# Designing a minibinder against GreA

The target is transcription elongation factor GreA from an Anaerolineales bacterium.

Target sequence: MDKPSYVTEKGLADLKEKLTHLTEVKRPEVIEQMQNVKADGEWMDNTEFQLFEDELALIDGRIRELQLMLDNAQLIEPGNEANIVEIGETVVVRTEEGEIERYTIVGVAEADPSAGFISNESPLAQALLNHKIGEDVVVKAPAGELRFRIVAIT

Starting binder: QTALQRVQKIYITYIPNSFARKMALVEFLKELREEAKKKETKEKVFELIKQVVAGKVSEEEAFEKAVALAKEVDAQQ

The predicted pose of the binder on its target:
């Protein structure tokens, strides 16, 4: 029996939206690309066709993952502790380059890193969790360590 | 924002070994291929895309290669 997927009401809606986007937008786009390659008579020897087949499998894997999360979803209330980085809070950080970045730490089901919503299981969230305003955190990445200063928690 | 900064950000903001991280890396590599100015670099990026979607490289190797290519493309700008 799989573990429950603990989500807020917003998180549940976001899960459904992600699933819809994959099924109604991303998957059809890849299929259209495959059909375009096939129509030009290049499909027999075309590594691009193989690429799209593999990409479709990747998308289908993600769809199954989201469906499982939806099937096992259990609603929870968001946290609200102040002054220490916790799930549900938006953390404002300063990079080494001096840039200001905002990240909202959420559960796996609610994650959308391109929009600033990072999972509590991501390397960046793991480094930020349980730290205070004014602290520096270090995150390992392939090209070296990245440093962030926590400047605000809202 | 440099290509190196973008790929590093994907690494730290997505869950390790998730489909979402892999998809984000593939999307980044597609963008990187368009940004590359040298044909040789475009071909290297395309080869990495194929390896990643086919599951023929480990995630760590994929990111190591992506970082190297990101640096190469950044140098072309």
């Amino acid at each position: 029996m799989d573990k429950p997927s603990y989500v807020t009401e917003k998180g549940l809606a976001d899960l459904k939206e992600k699933l819809t986007h994959l099924t109604e937008v991303k998957r059809p786009e890849v299929i259209e690309q495959m059909q375009n390659v096939k129509a030009d008579g290049e499909w027999m020897d075309n590594t691009e066709f193989q690429l799209f087949e593999d990409e479709l499998a990747l998308i289908d894997g993600r769809i199954r993952e989201l469906q499982l999360m939806l099937d096992n979803a259990q609603l929870i209330e968001p946290g609200n502790e102040a002054n220490i980085v916790e799930i549900g809070e938006t953390v404002v950080v300063r990079t080494e380059e001096g840039e200001i970045e905002r990240y909202t730490i959420v559960g796996v089901a609610e994650a959308d890193p391109s929009a600033g919503f990072i999972s509590n299981e991501s390397p960046l969230a793991q480094a930020l969790l349980n730290h205070k305003i004014g602290e520096d955190v270090v995150v390992k990445a392939p090209a070296g360590e990245l440093r962030f200063r926590i400047v605000a928690i809202t | 924002q440099t290509a190196l900064q973008r790929v590093q950000k994907i690494y730290i903001t997505y869950i390790p070994n998730s489909f979402a991280r892999k998809m984000a890396l593939v999307e980044f590599l597609k963008e990187l291929r368009e940004e590359a100015k040298k044909k040789e670099t475009k071909e290297k990026v395309f080869e990495l895309i194929k390896q990643v979607v086919a599951g023929k490289v480990s995630e760590e190797e994929a990111f190591e290669k992506a970082v190297a290519l990101a640096k190469e493309v950044d140098a072309q700008q």

All structures and binding effects described here come from computation, not experiment.

## The target's helical face

Round 1 puts glutamine in place of binder Phe19 and valine in place of Lys22. Predicted affinity rises, and both edits are kept. Phe19 lay against target Leu58, Gly61 and Arg62; glutamine keeps Gly61 and hydrogen-bonds to the Arg62 backbone. Valine, like lysine, touches target Leu58. The new bond may help, but neither edit is tested alone.

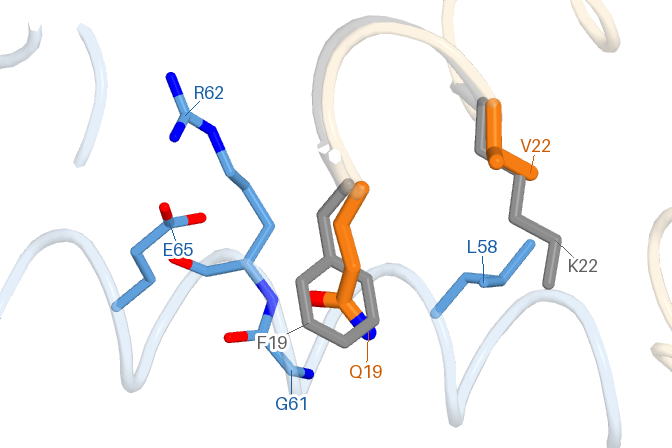
Gln19 and Val22 near target Leu58, Gly61 and Arg62, with old side chains gray, new ones orange and target residues blue. In every panel, a dashed line is a polar contact in that particular model; only those that persist from model to model count as bonds in the text.

## Around the target's Pro142 loop

Round 2 tries lysine in place of binder Gln5, alanine in place of Tyr11, asparagine in place of Pro16 and isoleucine in place of Val67. This is a poorer predicted binder than the best design so far. Lys5 gains a salt bridge to target Glu99 and Ile67 reaches Ala143, but Ala11 loses target Ala141 and Asn16 only grazes Pro123. Lost packing may outweigh the gains.

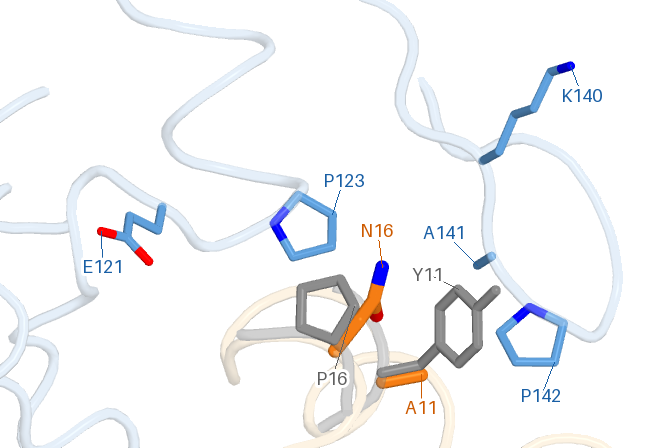
Ala11 and Asn16 with target Pro123, Ala141 and Pro142.

In round 3, tyrosine in place of binder Phe63 is predicted to be deleterious. Either ring only brushes target Pro142, and binder Val53 loses target Leu58. The contacts do not clearly explain the cost of the added hydroxyl.

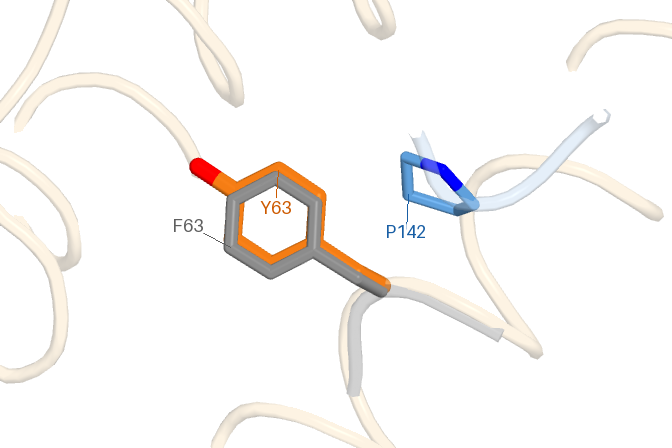
Tyr63 beside target Pro142.

Round 4 combines aspartate in place of binder Tyr11, glycine in place of Ile12, lysine in place of Phe46 and alanine in place of Val67. Predicted affinity falls sharply. Ile12 packed against target Leu124, Val139, Leu146 and Phe148; glycine keeps only the backbone hydrogen bond to Leu124. Asp11 bonds to the target's Ala143 backbone but, like Ala67, leaves Pro142, while Lys46 loses target Leu51. Uncovering the hydrophobic cluster is a plausible main cost.

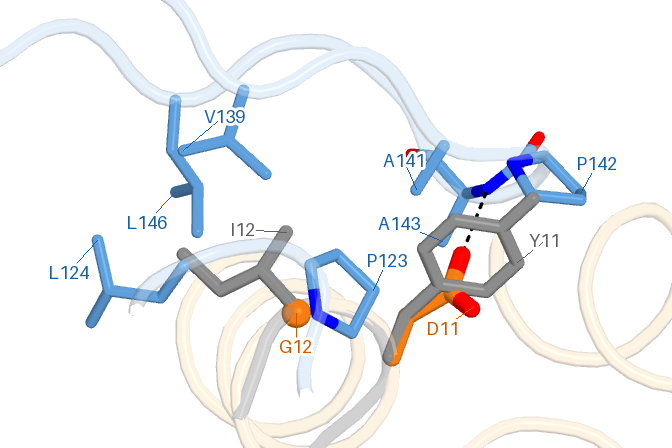
Gly12 and Asp11 with target Leu124, Val139, Pro142 and Leu146.

## The binder loop after helix 1

With arginine in place of binder Tyr14, round 5 is less likely to bind, by the model. Tyrosine rested on target Pro113, whereas arginine lies against Pro123, and binder Glu27 loses its salt bridge to target Lys26. Aromatic rings stack well on proline, which may be what arginine fails to replace.

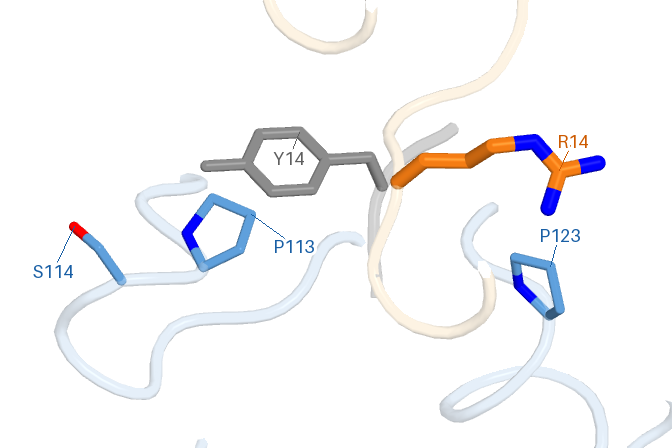
Arg14 with target Pro113 and Pro123.

Round 6, proline in place of binder Ile15, gives a better predicted binder and becomes the best design so far. Proline retains isoleucine's contacts with target Ser119 and Glu121 but not Val108. Binder Thr13 gains target Pro113 and Gln19 gains Arg62, while Pro16 and Val53 each lose some packing. Proline restricts the backbone, so it may hold the loop in a useful shape.

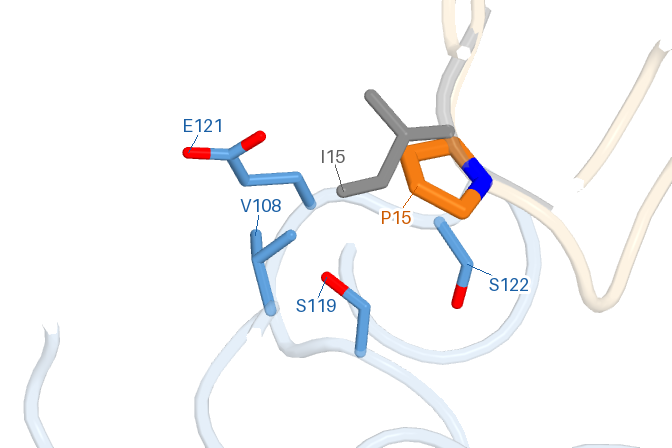
Pro15 with target Val108, Ser119 and Glu121.

## The hydrophobic cluster and the binder's middle helices

Round 7 places tyrosine in place of binder Ile12, arginine in place of Gln19, glutamate in place of Val26 and glutamine in place of Lys50. Predicted affinity drops. Tyr12 hydrogen-bonds to target Glu101 but loses Val139, and the other three new residues make no lasting contact. A flat ring may fit the cluster less well than branched isoleucine.

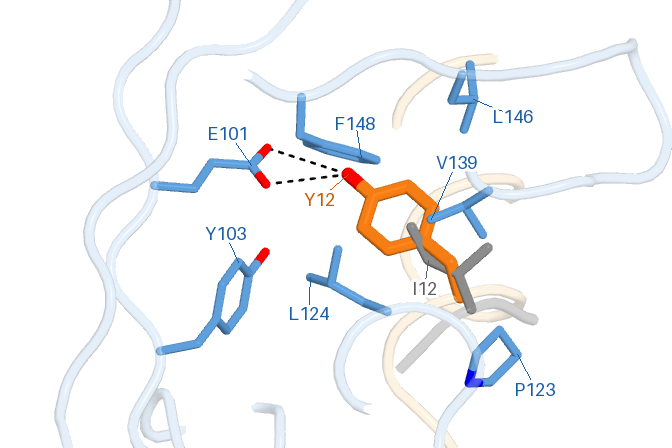
Tyr12 among target Glu101, Leu124, Val139, Leu146 and Phe148.

Lysine in place of binder Val53, in round 8, is predicted to be neutral and is not kept. It trades packing on target Leu51 and Asp54 for a salt bridge to Glu55. Exposed salt bridges often add little, because water competes for both charges.

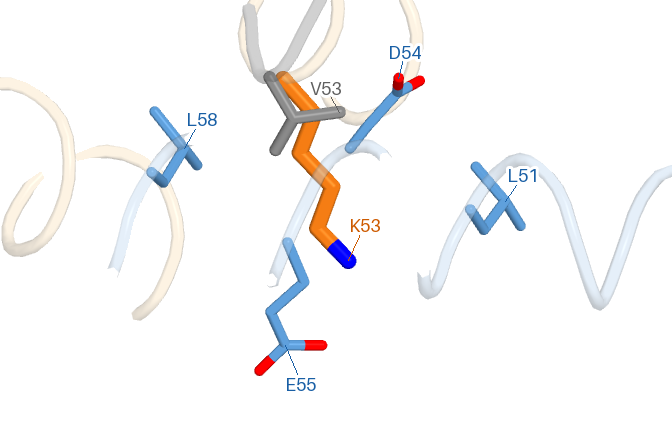
Lys53 with target Leu51, Asp54 and Glu55.

Round 9 has proline in place of binder Tyr14, lysine in place of Val22, alanine in place of Glu34 and leucine in place of Phe46. The result is a poorer predicted binder. Pro14 gives up target Pro113, and Leu46 only skims target Leu51. Lys22 still meets target Leu58, and position 34 stays out of contact. Losing two aromatic contacts is a likely cause.

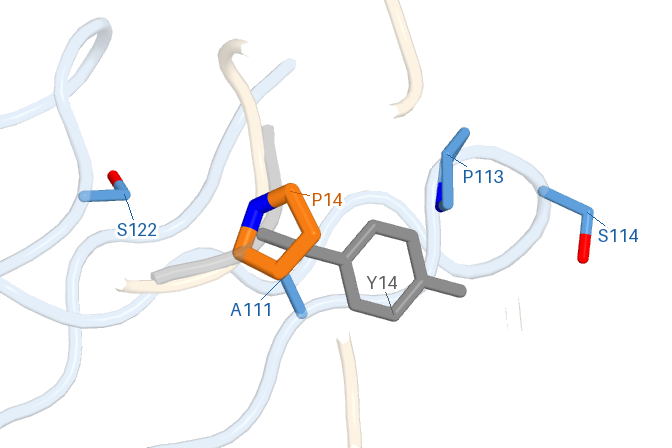
Pro14 near target Ala111, Pro113 and Ser122.

Round 10 brings tryptophan in place of binder Tyr14, phenylalanine in place of Gln19, glycine in place of Ala20 and valine in place of Arg21. By the model, it is far less likely to bind. Trp14 keeps target Pro113, Phe19 adds Leu58 and Glu65, and the other two positions had little contact to lose. The contacts leave this unexplained, though glycine may destabilize the binder's second helix.

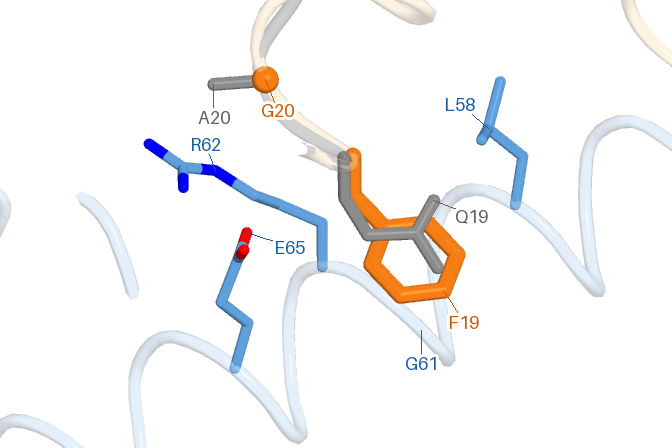
Phe19 and Gly20 facing target Leu58, Gly61, Arg62 and Glu65.

## The binder loop and helix 1

Round 11 uses alanine in place of binder Pro15, glycine in place of Asn17, arginine in place of Lys44 and lysine in place of Val53. Predicted affinity rises, and all four edits carry forward. Ala15 keeps target Glu121 but loses Ser119; the other three make no lasting contact, so position 53 gives up its packing. Binder Thr13 shifts from target Pro113 to Tyr103, and Pro16 regains Pro123. The loop may settle better, which suggests that proline's rigidity is not essential, but no single edit can be credited.

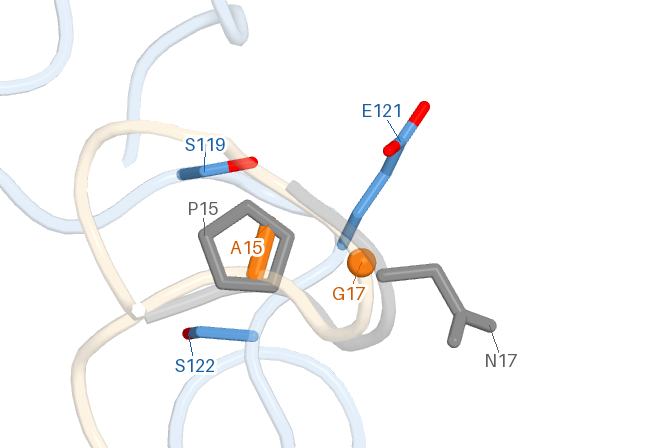
Ala15 and Gly17 near target Ser119, Glu121 and Ser122.

In round 12 come methionine in place of binder Leu4, valine in place of Gln8, aspartate in place of Tyr11 and alanine in place of Arg21. Together they are predicted to be strongly deleterious. Val8 touches target Leu146 but cannot make glutamine's hydrogen bond to the Ala143 backbone. Met4 hardly reaches target Ala143, Asp11 loses Ala141, and Ala21 loses a faint touch on Pro123. Helix 1 appears to loosen its hold on this target loop.

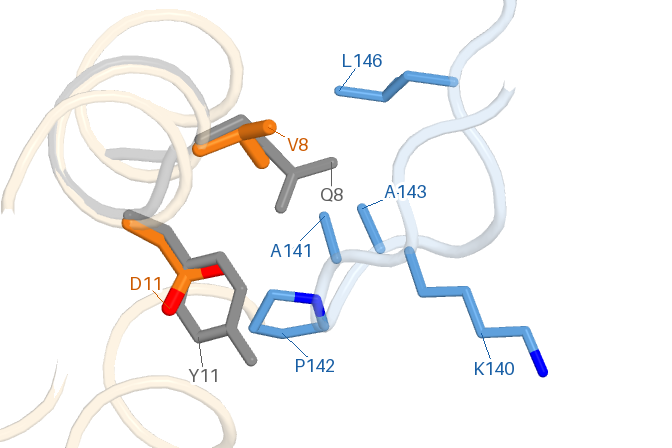
Asp11 and Val8 by target Ala141 to Ala143, with the old binder overlaid on the new pose.

Round 13, with asparagine in place of binder Ile12 and lysine in place of Ala15, is a much poorer predicted binder. Asn12 keeps the backbone bond to target Leu124 but packs only on Val139. Lys15 gains a salt bridge to target Glu121, while binder Gln8 and Lys9 lose their polar links. A polar amide probably suits the hydrophobic cluster badly.

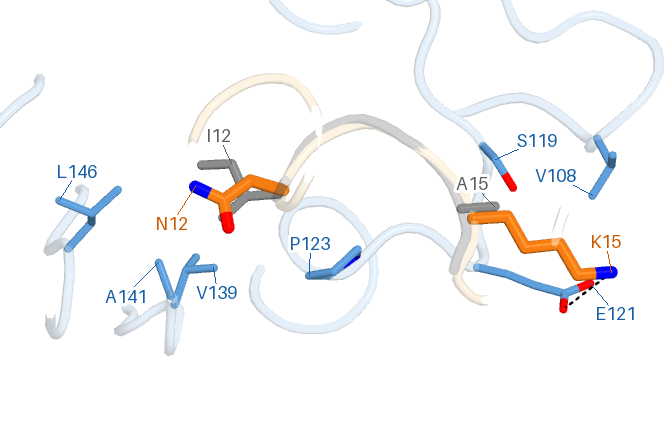
Asn12 and Lys15 with target Glu121, Val139 and Leu146.

Round 14 sets isoleucine in place of binder Leu4, arginine in place of Gln8, aspartate in place of Tyr11 and histidine in place of Arg21. Predicted affinity falls steeply. Arg8 and Asp11 preserve the old contacts with target Ala141 to Ala143, but Ile4 and His21 make none, and binder Val67 loses target Pro142. Charged aspartate may be a poor cover for that nonpolar surface.

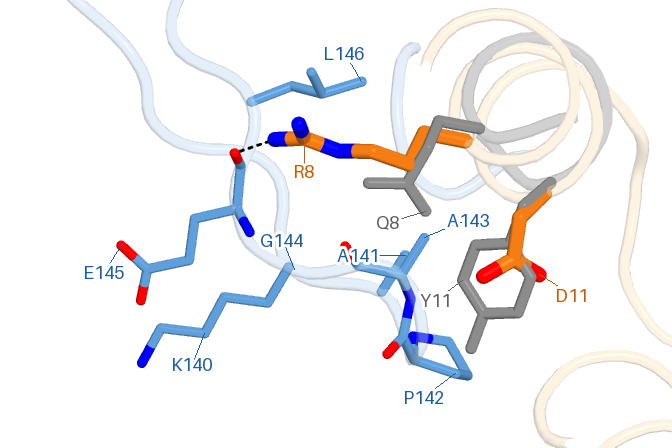
Arg8 and Asp11 along target Lys140 to Leu146.

Round 15 takes arginine in place of binder Leu4, histidine in place of Lys9, asparagine in place of Ala15 and glutamate in place of Val67. The model rates it far less likely to bind. Asn15 adds hydrogen bonds to target Ser119, Glu121 and Ser122, and Glu67 adds one to Ala143. However, Arg4 leaves target Ala143, Glu67 leaves Pro142, and His9 swaps the Glu101 salt bridge for a hydrogen bond to Tyr103. New polar bonds apparently cannot offset these losses.

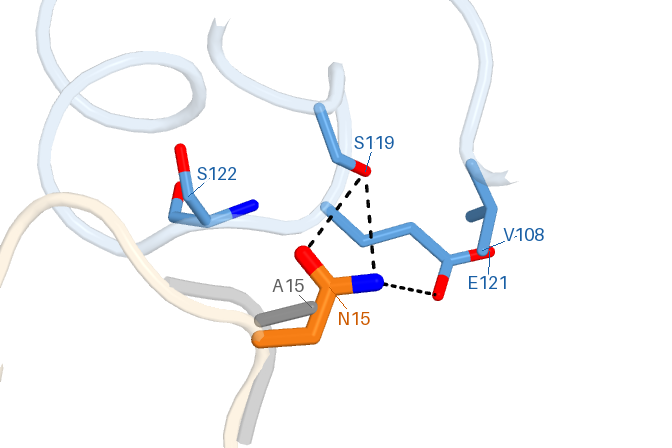
Asn15 with target Ser119, Glu121 and Ser122.

## Beside the target's Pro142 and Ala143

Phenylalanine in place of binder Leu4 and alanine in place of Val67, in round 16, make a poorer predicted binder. Phe4 still meets target Ala143, but Ala67 loses it and only grazes Pro142. Binder Gln8 moves its hydrogen bond to the target's Pro142 backbone. Alanine may be too small to support the loop.

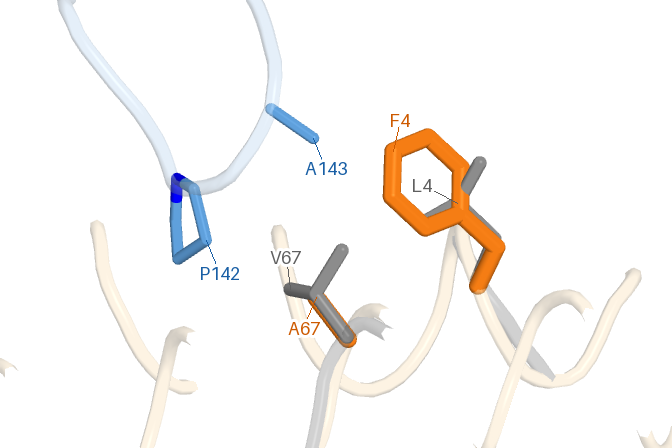
Ala67 and Phe4 by target Pro142 and Ala143, with the old binder overlaid on the new pose.

Round 17 tests arginine in place of binder Gln8 alone, and predicted affinity declines. Glutamine's bond to the target's Ala143 backbone gives way to bonds with Pro142 and Gly144, plus packing on Leu146. Binder Thr13 moves from target Tyr103 to Pro113, so the longer side chain may shift helix 1 unfavorably.

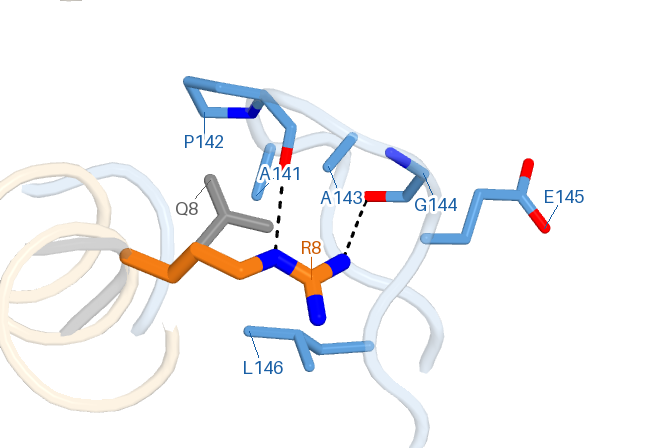
Arg8 along target Pro142 to Leu146, with the old binder overlaid on the new pose.

In round 18, tyrosine in place of binder Val67 is predicted to be highly deleterious. It touches target Pro142 and Ala143 as valine did, but binder Gln8 loses its hydrogen bond to Ala143 and Thr13 leaves target Tyr103. The bulky ring probably disturbs the neighboring fit.

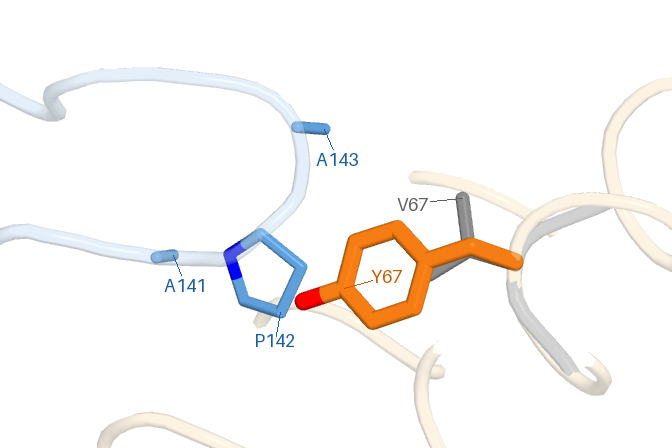
Tyr67 against target Ala141, Pro142 and Ala143.

## What this target wants

The best design overall comes from round 11 and is a far better predicted binder than the start, with a confidently modelled interface. It carries Ala15, Gly17, Gln19, Val22, Arg44 and Lys53.

Final binder: QTALQRVQKIYITYAPGSQARVMALVEFLKELREEAKKKETKERVFELIKQVKAGKVSEEEAFEKAVALAKEVDAQQ

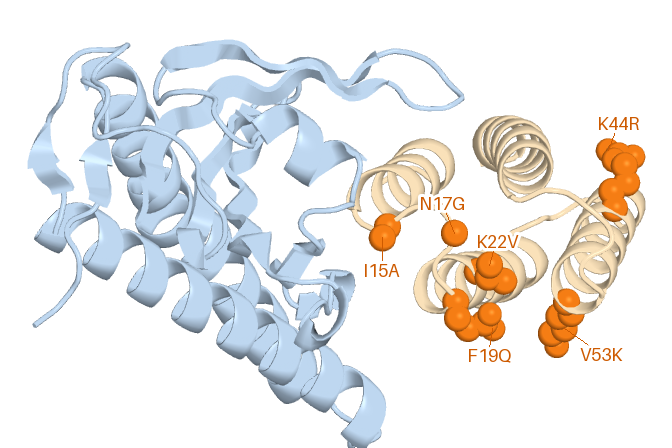
The final complex, with the target pale blue, the binder pale orange and side chains changed from the start as orange spheres.

The predictions favor a branched hydrophobic residue at binder position 12, packed against target Leu124, Val139, Leu146 and Phe148. Around target Ala141 to Ala143, they favor the binder's Leu4, Tyr11 and compact Val67, with Gln8 bonding to the backbone. Single edits support Gln8 and Val67; the evidence for positions 4, 11 and 12 comes from combined edits.

Nearby, the favored design pairs binder Lys9 with target Glu101, Thr13 with Tyr103 and Ile118, Tyr14 with Pro113, and Pro16 with Pro123. Small proline or alanine suits binder position 15. Contacts with the target's helical face around Leu58 appear dispensable.

The predictions argue against glycine or polar residues at binder position 12, aspartate at 11, arginine at 8 or 14, bulk at 67, and trading close nonpolar packing for extra hydrogen bonds or salt bridges.